The only tyrosine in this target, an acyl carrier protein from an unclassified Bradyrhizobium, sits on a helix with an aspartate about one turn to either side. The binder facing it is a nanobody, numbered sequentially rather than by an antibody scheme. All structures and outcomes here are predicted by computation, and none has been measured.

Target: MASTFEQVADILADHCSTPRAQIKPESHILDDLAIDSLDFLDSAYALDKHFGVRLPMERFANDDLWEVAKVSAAIDELLAAKGRAAN

Starting nanobody: QVQLVETGGGSVQAGDSLTLSCAASERIDSFPYLGWYRQVPGKEREPVAALIIRHEATNYADSVEGRFTISRDNAKNTMYLRMSSLKPEDTAVYYCAALRLDSRRRLKMYWGQGTQVTVSS

A model of the two together, with the target as the first chain:
């Protein structure tokens, strides 16, 4: 069973030249993965579609979610919130 | 220096329609992400609608899907939120937002000053 981090890293790897094996929880999406602005927006869209969530773009603008682990945690929280709303 | 200005807010009755406008000081098609947010006092600002230009895609909050439509007019440098079948729970300050990468490779979100929408039962 692939963790949220593993799934996020797989999707990010589709949008950059960085080898998948070099993507780590502490990786910075712009600085460490060399993803340009258009590739990042494509990556965020792909993550939204894959997980069925809406990543909070304002948190990226506040410099909050650029680490892969933080994106993964944000996705986990969004998924948990969907589960609570369904109950 | 990007500036966004909302207009079109006001007080209406439940079931009415309103269209909000957001005029931009730069070309609106230079922003790959456009959106509308709203805020009720004492709560966090929440997303309402987004337009993701590269994918020609729209996203809506579950509470407004089917009732609200985000759109844009590049010639007028304006984006819109058409709100129909308004409910008292739609009462909030509405903000337009635009997202672009700045010169330091950081995402920058630009916000309008907000416009009040009040829906009476």
């Amino acid at each position: 069973m692939a963790s949220t981090f593993e799934q996020v890293a797989d999707i990010l790897a589709d949008h950059c030249s960085t080898p998948r094996a070099q993507i780590k929880p502490e990786s910075h999406i712009l600085d460490d993965l060399a993803i340009d602005s258009l590739d990042f927006l494509d990556s965020a869209y792909a993550l939204d579609k894959h997980f069925g969530v809406r990543l909070p773009m304002e948190r990226f603008a506040n410099d909050d979610l650029w680490e892969v682990a933080k994106v993964s945690a944000a996705i986990d929280e969004l998924l948990a919130a969907k589960g609570r709303a369904a109950n | 220096q990007v500036q966004l200005v909302e207009t079109g807010g006001g007080s209406v009755q439940a079931g009415d329609s309103l269209t909000l406008s957001c005029a931009a000081s730069e070309r609106i098609d230079s922003f790959p992400y456009l959106g509308w947010y709203r805020q009720v006092p004492g709560k966090e600002r929440e997303p309402v609608a987004a337009l993701i230009i590269r994918h020609e895609a729209t996203n809506y909050a579950d509470s407004v899907e089917g009732r609200f439509t985000i759109s844009r007019d590049n010639a007028k440098n304006t984006m819109y939120l058409r709100m129909s079948s308004l409910k008292p729970e739609d009462t909030a300050v509405y903000y337009c937002a635009a997202l672009r990468l700045d010169s330091r490779r950081r995402l920058k979100m630009y916000w309008g000053q907000g416009t009040q929408v009040t829906v009476s039962s």

Each mutant is built on and compared with the baseline, the best design so far. Unless a mutant becomes the baseline, its replacements are discarded.

What happens when the binder takes R54F, N59R and L99R? Its R54 forms a salt bridge with target D42, N59 lies against the target's own R54, and L99 against target M57. Predicted affinity decreases sharply. No reliable binding pose emerges, so new contacts cannot be read. Removing an ion pair and putting charges beside an arginine and a methionine could each be costly.

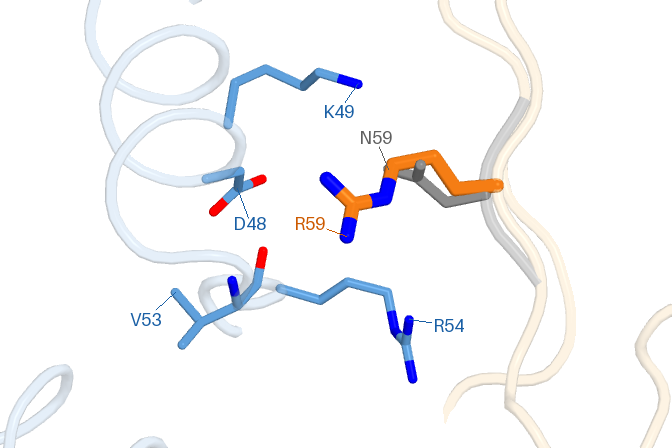
N59R, overlaid on the earlier pose near target D48, K49 and R54, with the old side chain gray, the new one orange and target residues blue. These views use one predicted model apiece and draw its polar contacts as dashes; the text counts only contacts that most of the models share.

What about I52Y and T58D, at CDR2 positions with no consistent target contact? The pair is predicted to improve binding and becomes the baseline. Y52 rests on target A44 and Y45 and hydrogen-bonds to D48, while D58 makes no lasting contact. Binder N59 also bonds to target D48, and binder D62 pairs with target K82. Tyrosine probably suits this spot by offering a ring to the nonpolar surface and a hydroxyl to the acid.

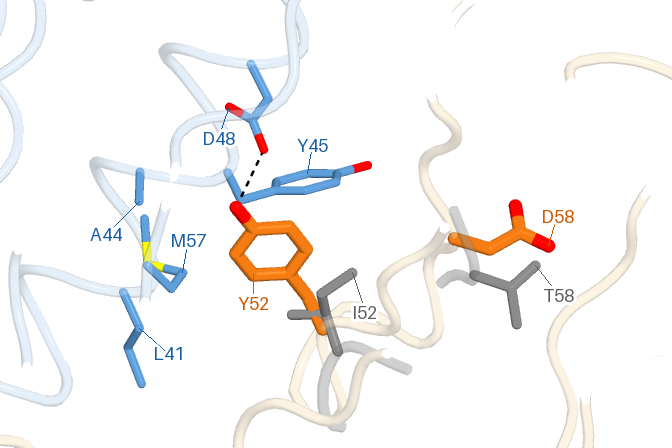
I52Y and T58D with target A44, Y45 and D48.

How do F31I, Y52G and A57P fare? F31 has no regular partner, Y52 touches target A44, Y45 and D48, and A57 leans on Y45. The calculation disfavors this mutant. None of the new residues holds a contact, and the salt bridges to target K82 and D63 disappear. Losing the tyrosine's ring and hydroxyl is the likeliest cause.

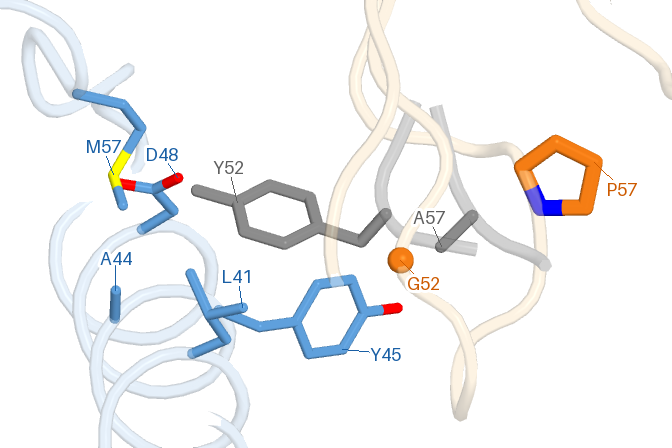
Y52G and A57P with target A44, Y45 and D48.

What if A57P comes with L101P and R106G? A57 touches target Y45, L101 touches S37, and R106 pairs with D63. Predicted affinity increases, and all three are carried forward. P57 has no stable contact, but P101 fits against target S37 and L38, and the G106 backbone hydrogen-bonds to S37. Proline's rigidity and glycine's small size may let CDR3 settle closer, making up for the lost salt bridge.

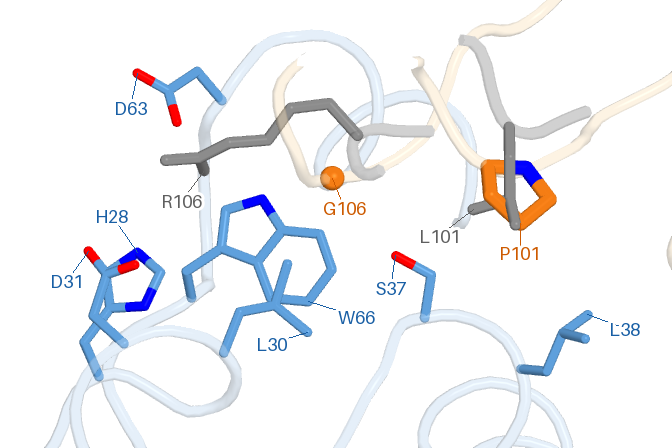
R106G and L101P with target S37, L38 and D63.

What comes of Y52I, H55N and L107F? Y52 covers target L41, A44 and Y45 and bonds to D48, H55 bonds to D42 and lies on Y45, and L107 meets F40, L41 and W66. These replacements are predicted to impair binding severely. I52 only grazes Y45 and N55 loses contact, although F107 spreads onto target S37, M57, F60 and A61. Broader packing by CDR3 apparently cannot offset the losses in CDR2.

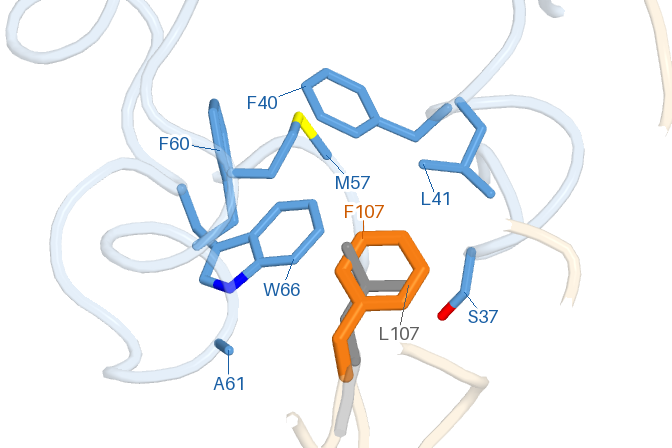
L107F with target F40, L41, F60 and W66.

How do Y52R and H55L compare with the baseline, whose two rings touch target Y45 and bond to D48 and D42, respectively? Predicted affinity falls. Both new residues still touch Y45, and R52 forms a salt bridge with D48, but its packing on target L41 and A44 is gone and leucine cannot bond to D42. Matching the charge seems insufficient here.

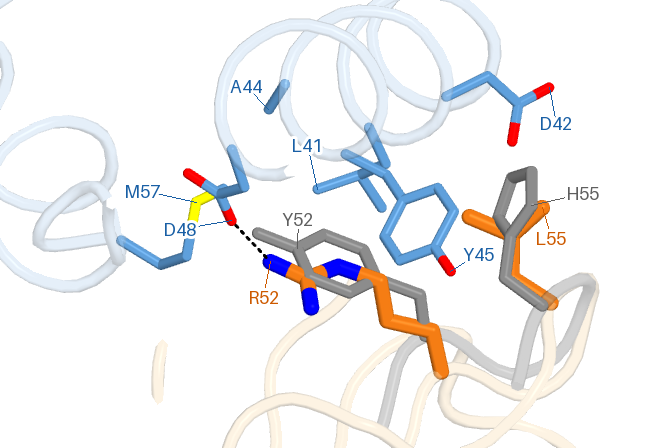
Y52R and H55L with target D42, Y45 and D48.

What do Y33W, Y52W and L99F do? Y33 touches target M57, Y52 spans L41, A44, Y45 and D48, and L99 contacts L41 and M57. The mutant is strongly disfavored by the calculation. W33 stays on M57, W52 extends to it, and F99 adds target F60 and A61, but position 52 no longer bonds to D48. That loss, or crowding around M57, may outweigh the extra packing.

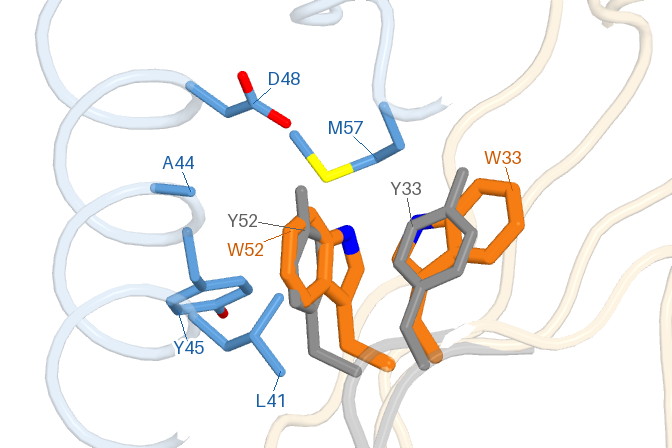
Y52W and Y33W with target Y45, D48 and M57.

And H55N with D58T, where H55 engages target D42 and Y45 and D58 just brushes K49? The pair is predicted to impair binding. N55 has no persistent contact, T58 only skims target Y45 and K49, and binder Y52 slips off A44. Asparagine can form hydrogen bonds, but probably lacks the reach and flat ring that let histidine serve both partners.

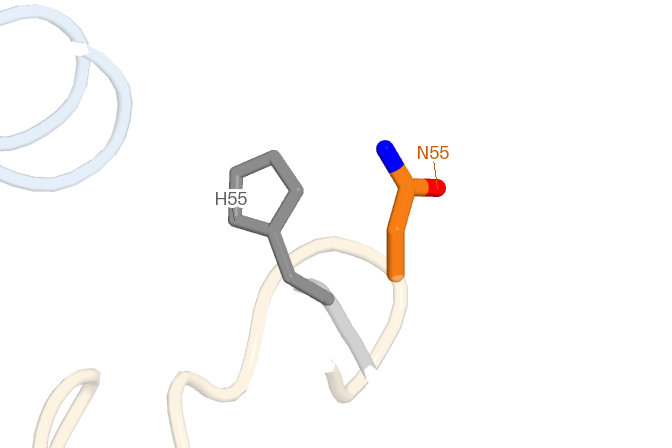
H55N, with the old binder overlaid on the new pose and no target residue near enough to draw.

What follows from R54G and N59Y, given that binder R54 pairs with target D42 and N59 bonds to D48? Predicted affinity decreases. G54 has no regular contact and Y59 lies against target R54 instead. New hydrogen bonds from binder Y33 to target R54 and from the binder's E56 backbone to Y45 seemingly do not replace the links to the aspartates.

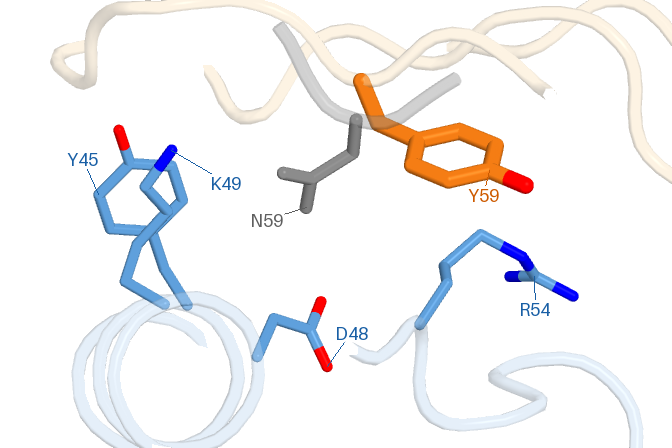
N59Y with target D48 and R54.

Where do I28T and L99I lead? I28 makes no steady contact, while L99 touches target L41 and M57. The calculation favors the pair, which enters the baseline. T28 remains without a partner and I99 keeps only M57. Binder D58 now packs against and hydrogen-bonds to target Y45, while framework Y37 lets go of target E58. The bond to Y45 may help, but the contacts at the replaced positions do not explain the gain.

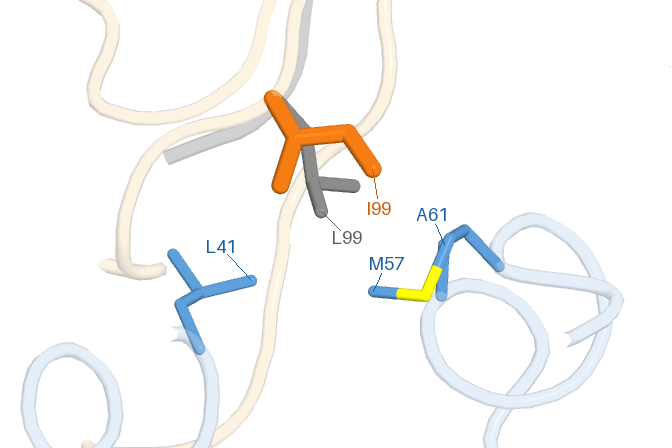
L99I with target L41, M57 and A61.

How does the binder respond to Y52M, P101W and G106Q? Y52 spans target L41, A44, Y45 and D48, P101 touches S37 and L38, and the G106 backbone bonds to S37. A large drop in affinity is predicted. M52 retains only Y45, W101 meets S37, F40 and L41, and Q106 loses contact. Binder L107 leaves target F40 and L41, suggesting that added bulk displaces CDR3 while CDR2 loses its grip.

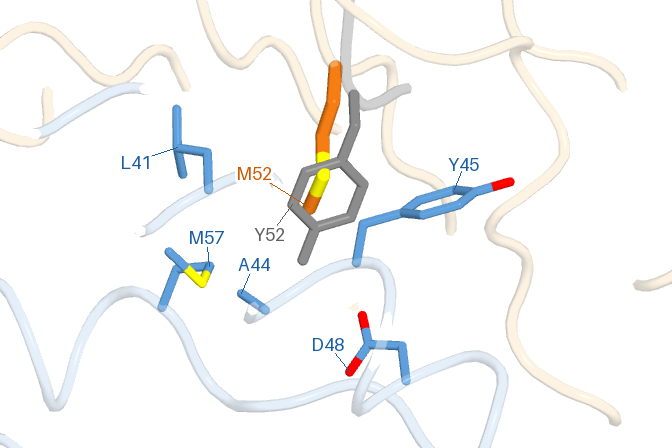
Y52M with target L41, A44, Y45 and D48.

What is the effect of H55I and P101T, when H55 engages target D42 and Y45 and P101 rests on S37 and L38? They are predicted to impair binding greatly. I55 keeps only Y45 and T101 only S37, while binder Y52 loses target A44 and binder L107 loses L41. Isoleucine cannot bond to D42, and threonine may shape the loop less well than proline.

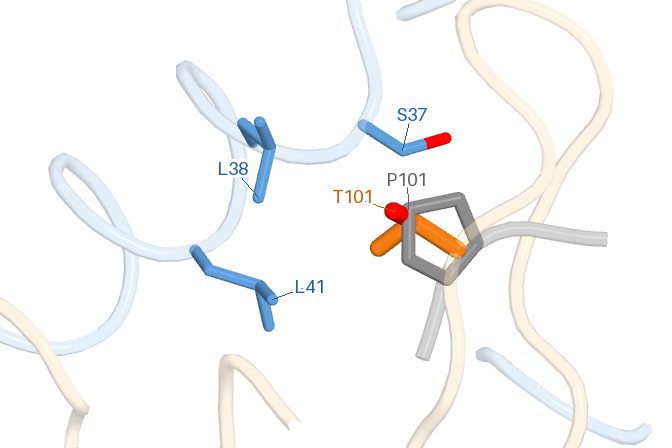
P101T with target S37, L38 and L41.

What about Y52H, R54I and L107I? Y52 reaches from target L41 to D48, binder R54 pairs with D42, and L107 touches F40, L41 and W66. The calculation strongly disfavors them. H52 holds only Y45, I54 hardly reaches D42, and I107 trades F40 and W66 for target F60 and A61. Binder H55 also loses its bond to D42, so weakened polar contact with the helix is a plausible cause.

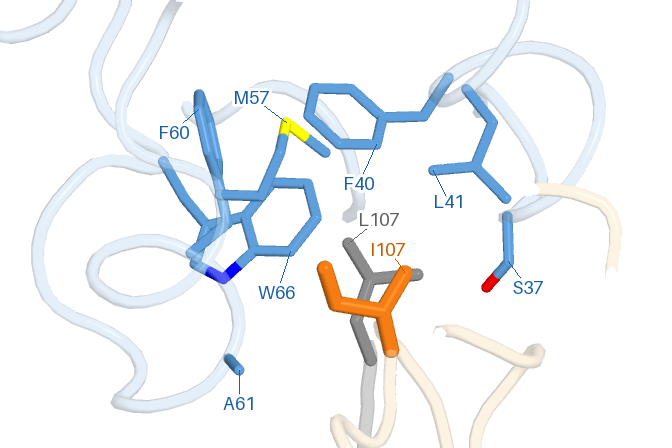
L107I with target F40, L41, F60 and W66.

How do I99V, P101L and G106T fare in CDR3, where I99 touches target M57, P101 touches S37 and L38, and G106 bonds to S37? Predicted affinity goes down. V99 scarcely reaches M57, L101 keeps both of proline's partners, and T106 loses the backbone bond. Valine may be too short, and threonine may resist a backbone shape open to glycine.

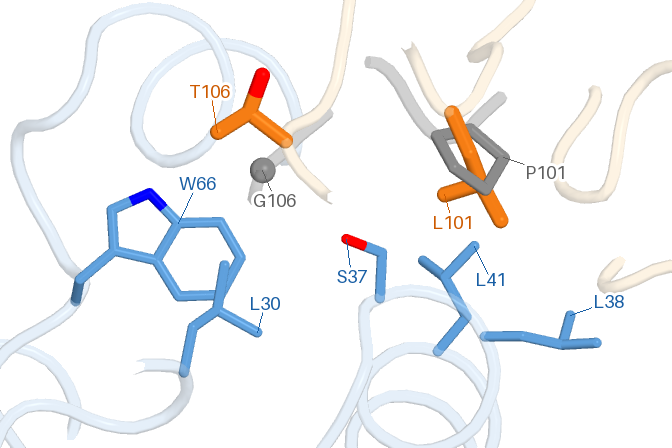
P101L and G106T with target S37 and L38.

What happens with R105P and G106D? R105 lightly brushes target L30, D31 and S37, and the G106 backbone bonds to S37. Predicted affinity decreases steeply. Both new residues merely graze target L30 and W66, with D106 also near F60 and A61. The S37 bond vanishes, as does binder Y52's bond to target D48. A reshaped CDR3, with an acid beside nonpolar residues, may shift the whole binder.

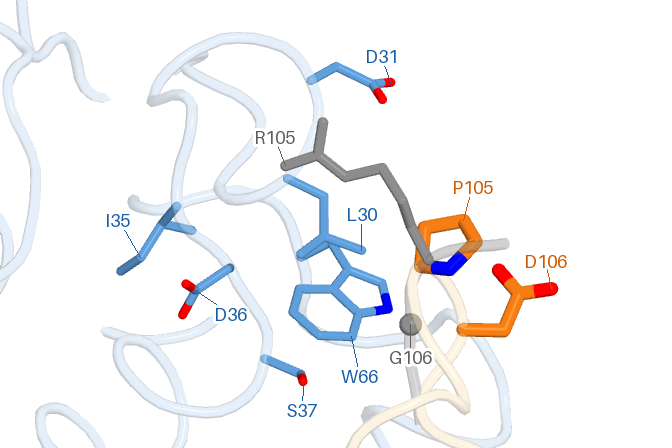
R105P and G106D with target L30, D31, S37 and W66.

And Y33G with Y52M, where Y33 rests on target M57 and Y52 spans L41, A44, Y45 and D48? This mutant is heavily disfavored by the calculation. G33 loses contact, M52 touches only M57, and binder D62 parts from target K82. Removing both rings probably leaves this nonpolar surface poorly covered, and methionine has no hydroxyl for D48.

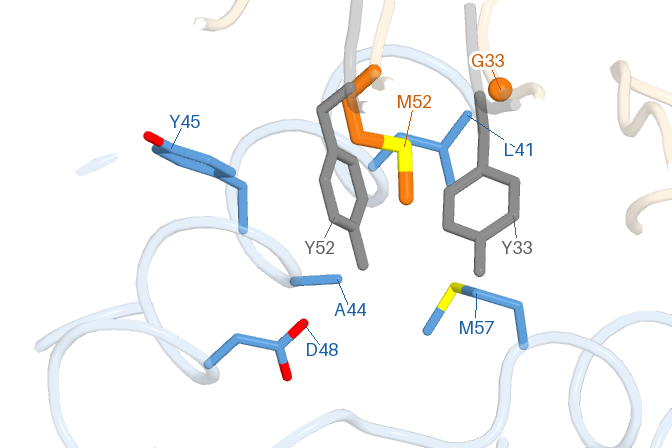
Y52M and Y33G with target Y45, D48 and M57.

What do Y52I and D58T do together? Y52 covers target L41, A44 and Y45 and bonds to D48, while D58 bonds to Y45 and by now pairs with K49. Restoring these starting residues is predicted to impair binding substantially. I52 touches only Y45 and T58 has no lasting partner. The result supports the value of tyrosine and aspartate as a pair, without separating their shares.

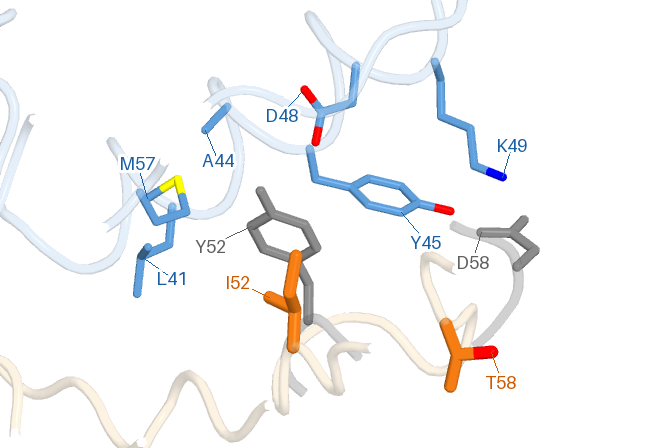
Y52I and D58T with target Y45, D48 and K49.

What comes of D58K and R105P, when D58 engages target Y45 and K49 and R105 skims L30, D31 and S37? Predicted affinity falls a long way. K58 only brushes Y45 and K49, while P105 meets target A61 and D63 and bonds through its backbone to W66. Lysine probably turns attraction to K49 into repulsion, though proline may also distort CDR3.

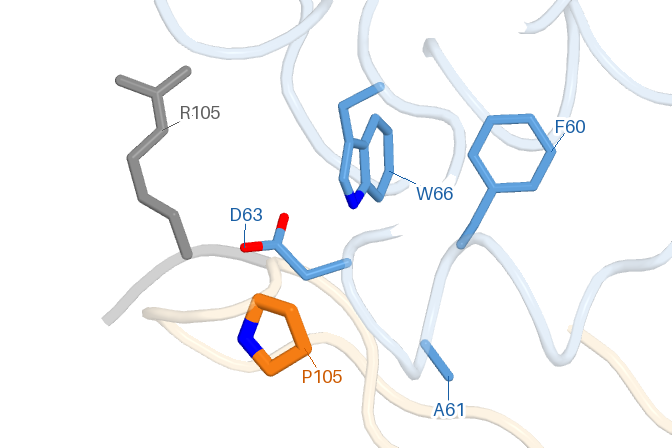
R105P, with the old binder overlaid on the new pose, near target A61, D63 and W66.

How do N59D, P101L and L107M compare? N59 bonds to target D48, P101 touches S37 and L38, and L107 meets F40, L41 and W66. The calculation disfavors the combination. D59 gains salt bridges with target K49 and R54 but sits close to the like charge of D48. L101 keeps its partners, and M107 swaps L41 for target F60. Repulsion from D48 may contribute, as may the loss of binder D58's bond to target Y45.

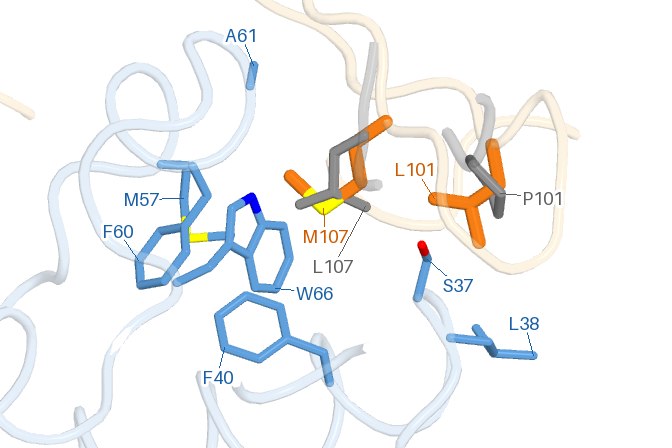
L107M and P101L with target S37, L38, F40 and W66.

The best design overall carries I28T, I52Y, A57P, T58D, L99I, L101P and R106G. It is predicted to bind far better than the starting nanobody, with a confidently modelled interface.

Its sequence: QVQLVETGGGSVQAGDSLTLSCAASERTDSFPYLGWYRQVPGKEREPVAALYIRHEPDNYADSVEGRFTISRDNAKNTMYLRMSSLKPEDTAVYYCAAIRPDSRRGLKMYWGQGTQVTVSS

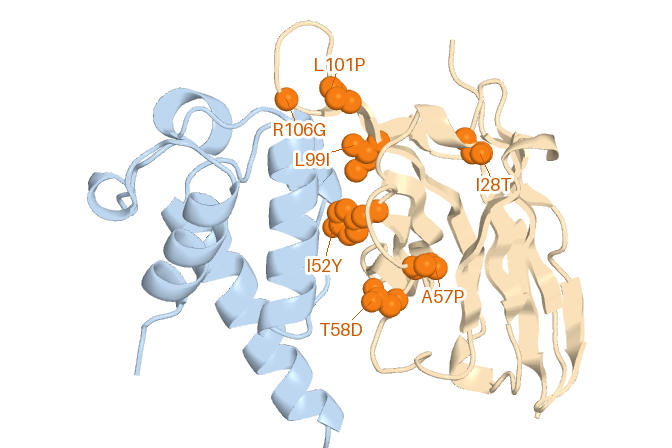
The final complex, with the target pale blue, the binder pale orange and side chains that differ from the start as orange spheres.

What does this target want from a binder? Replacements were always made in groups, so preferences at single positions are inferred. Along the helix bearing target Y45, the predictions favor CDR2 side chains that combine packing with polar bonds: tyrosine at 52 to cover L41, A44 and Y45 and bond to D48, and histidine at 55 to join D42 and Y45. They also favor arginine at 54 for target D42, aspartate at 58 for Y45 and K49, and neutral asparagine at 59 for D48. The framework adds binder Y60's backbone bond to target R54 and binder D62's salt bridge with target K82.

Elsewhere, the predictions favor binder Y33 and I99 on target M57, binder P101 and G106 close against target S37, and binder L107 on target F40, L41 and W66. They argue against giving up the bonds to target D42 and D48, placing a positive charge beside K49, putting proline at binder position 105, or adding bulk merely to touch more of the target.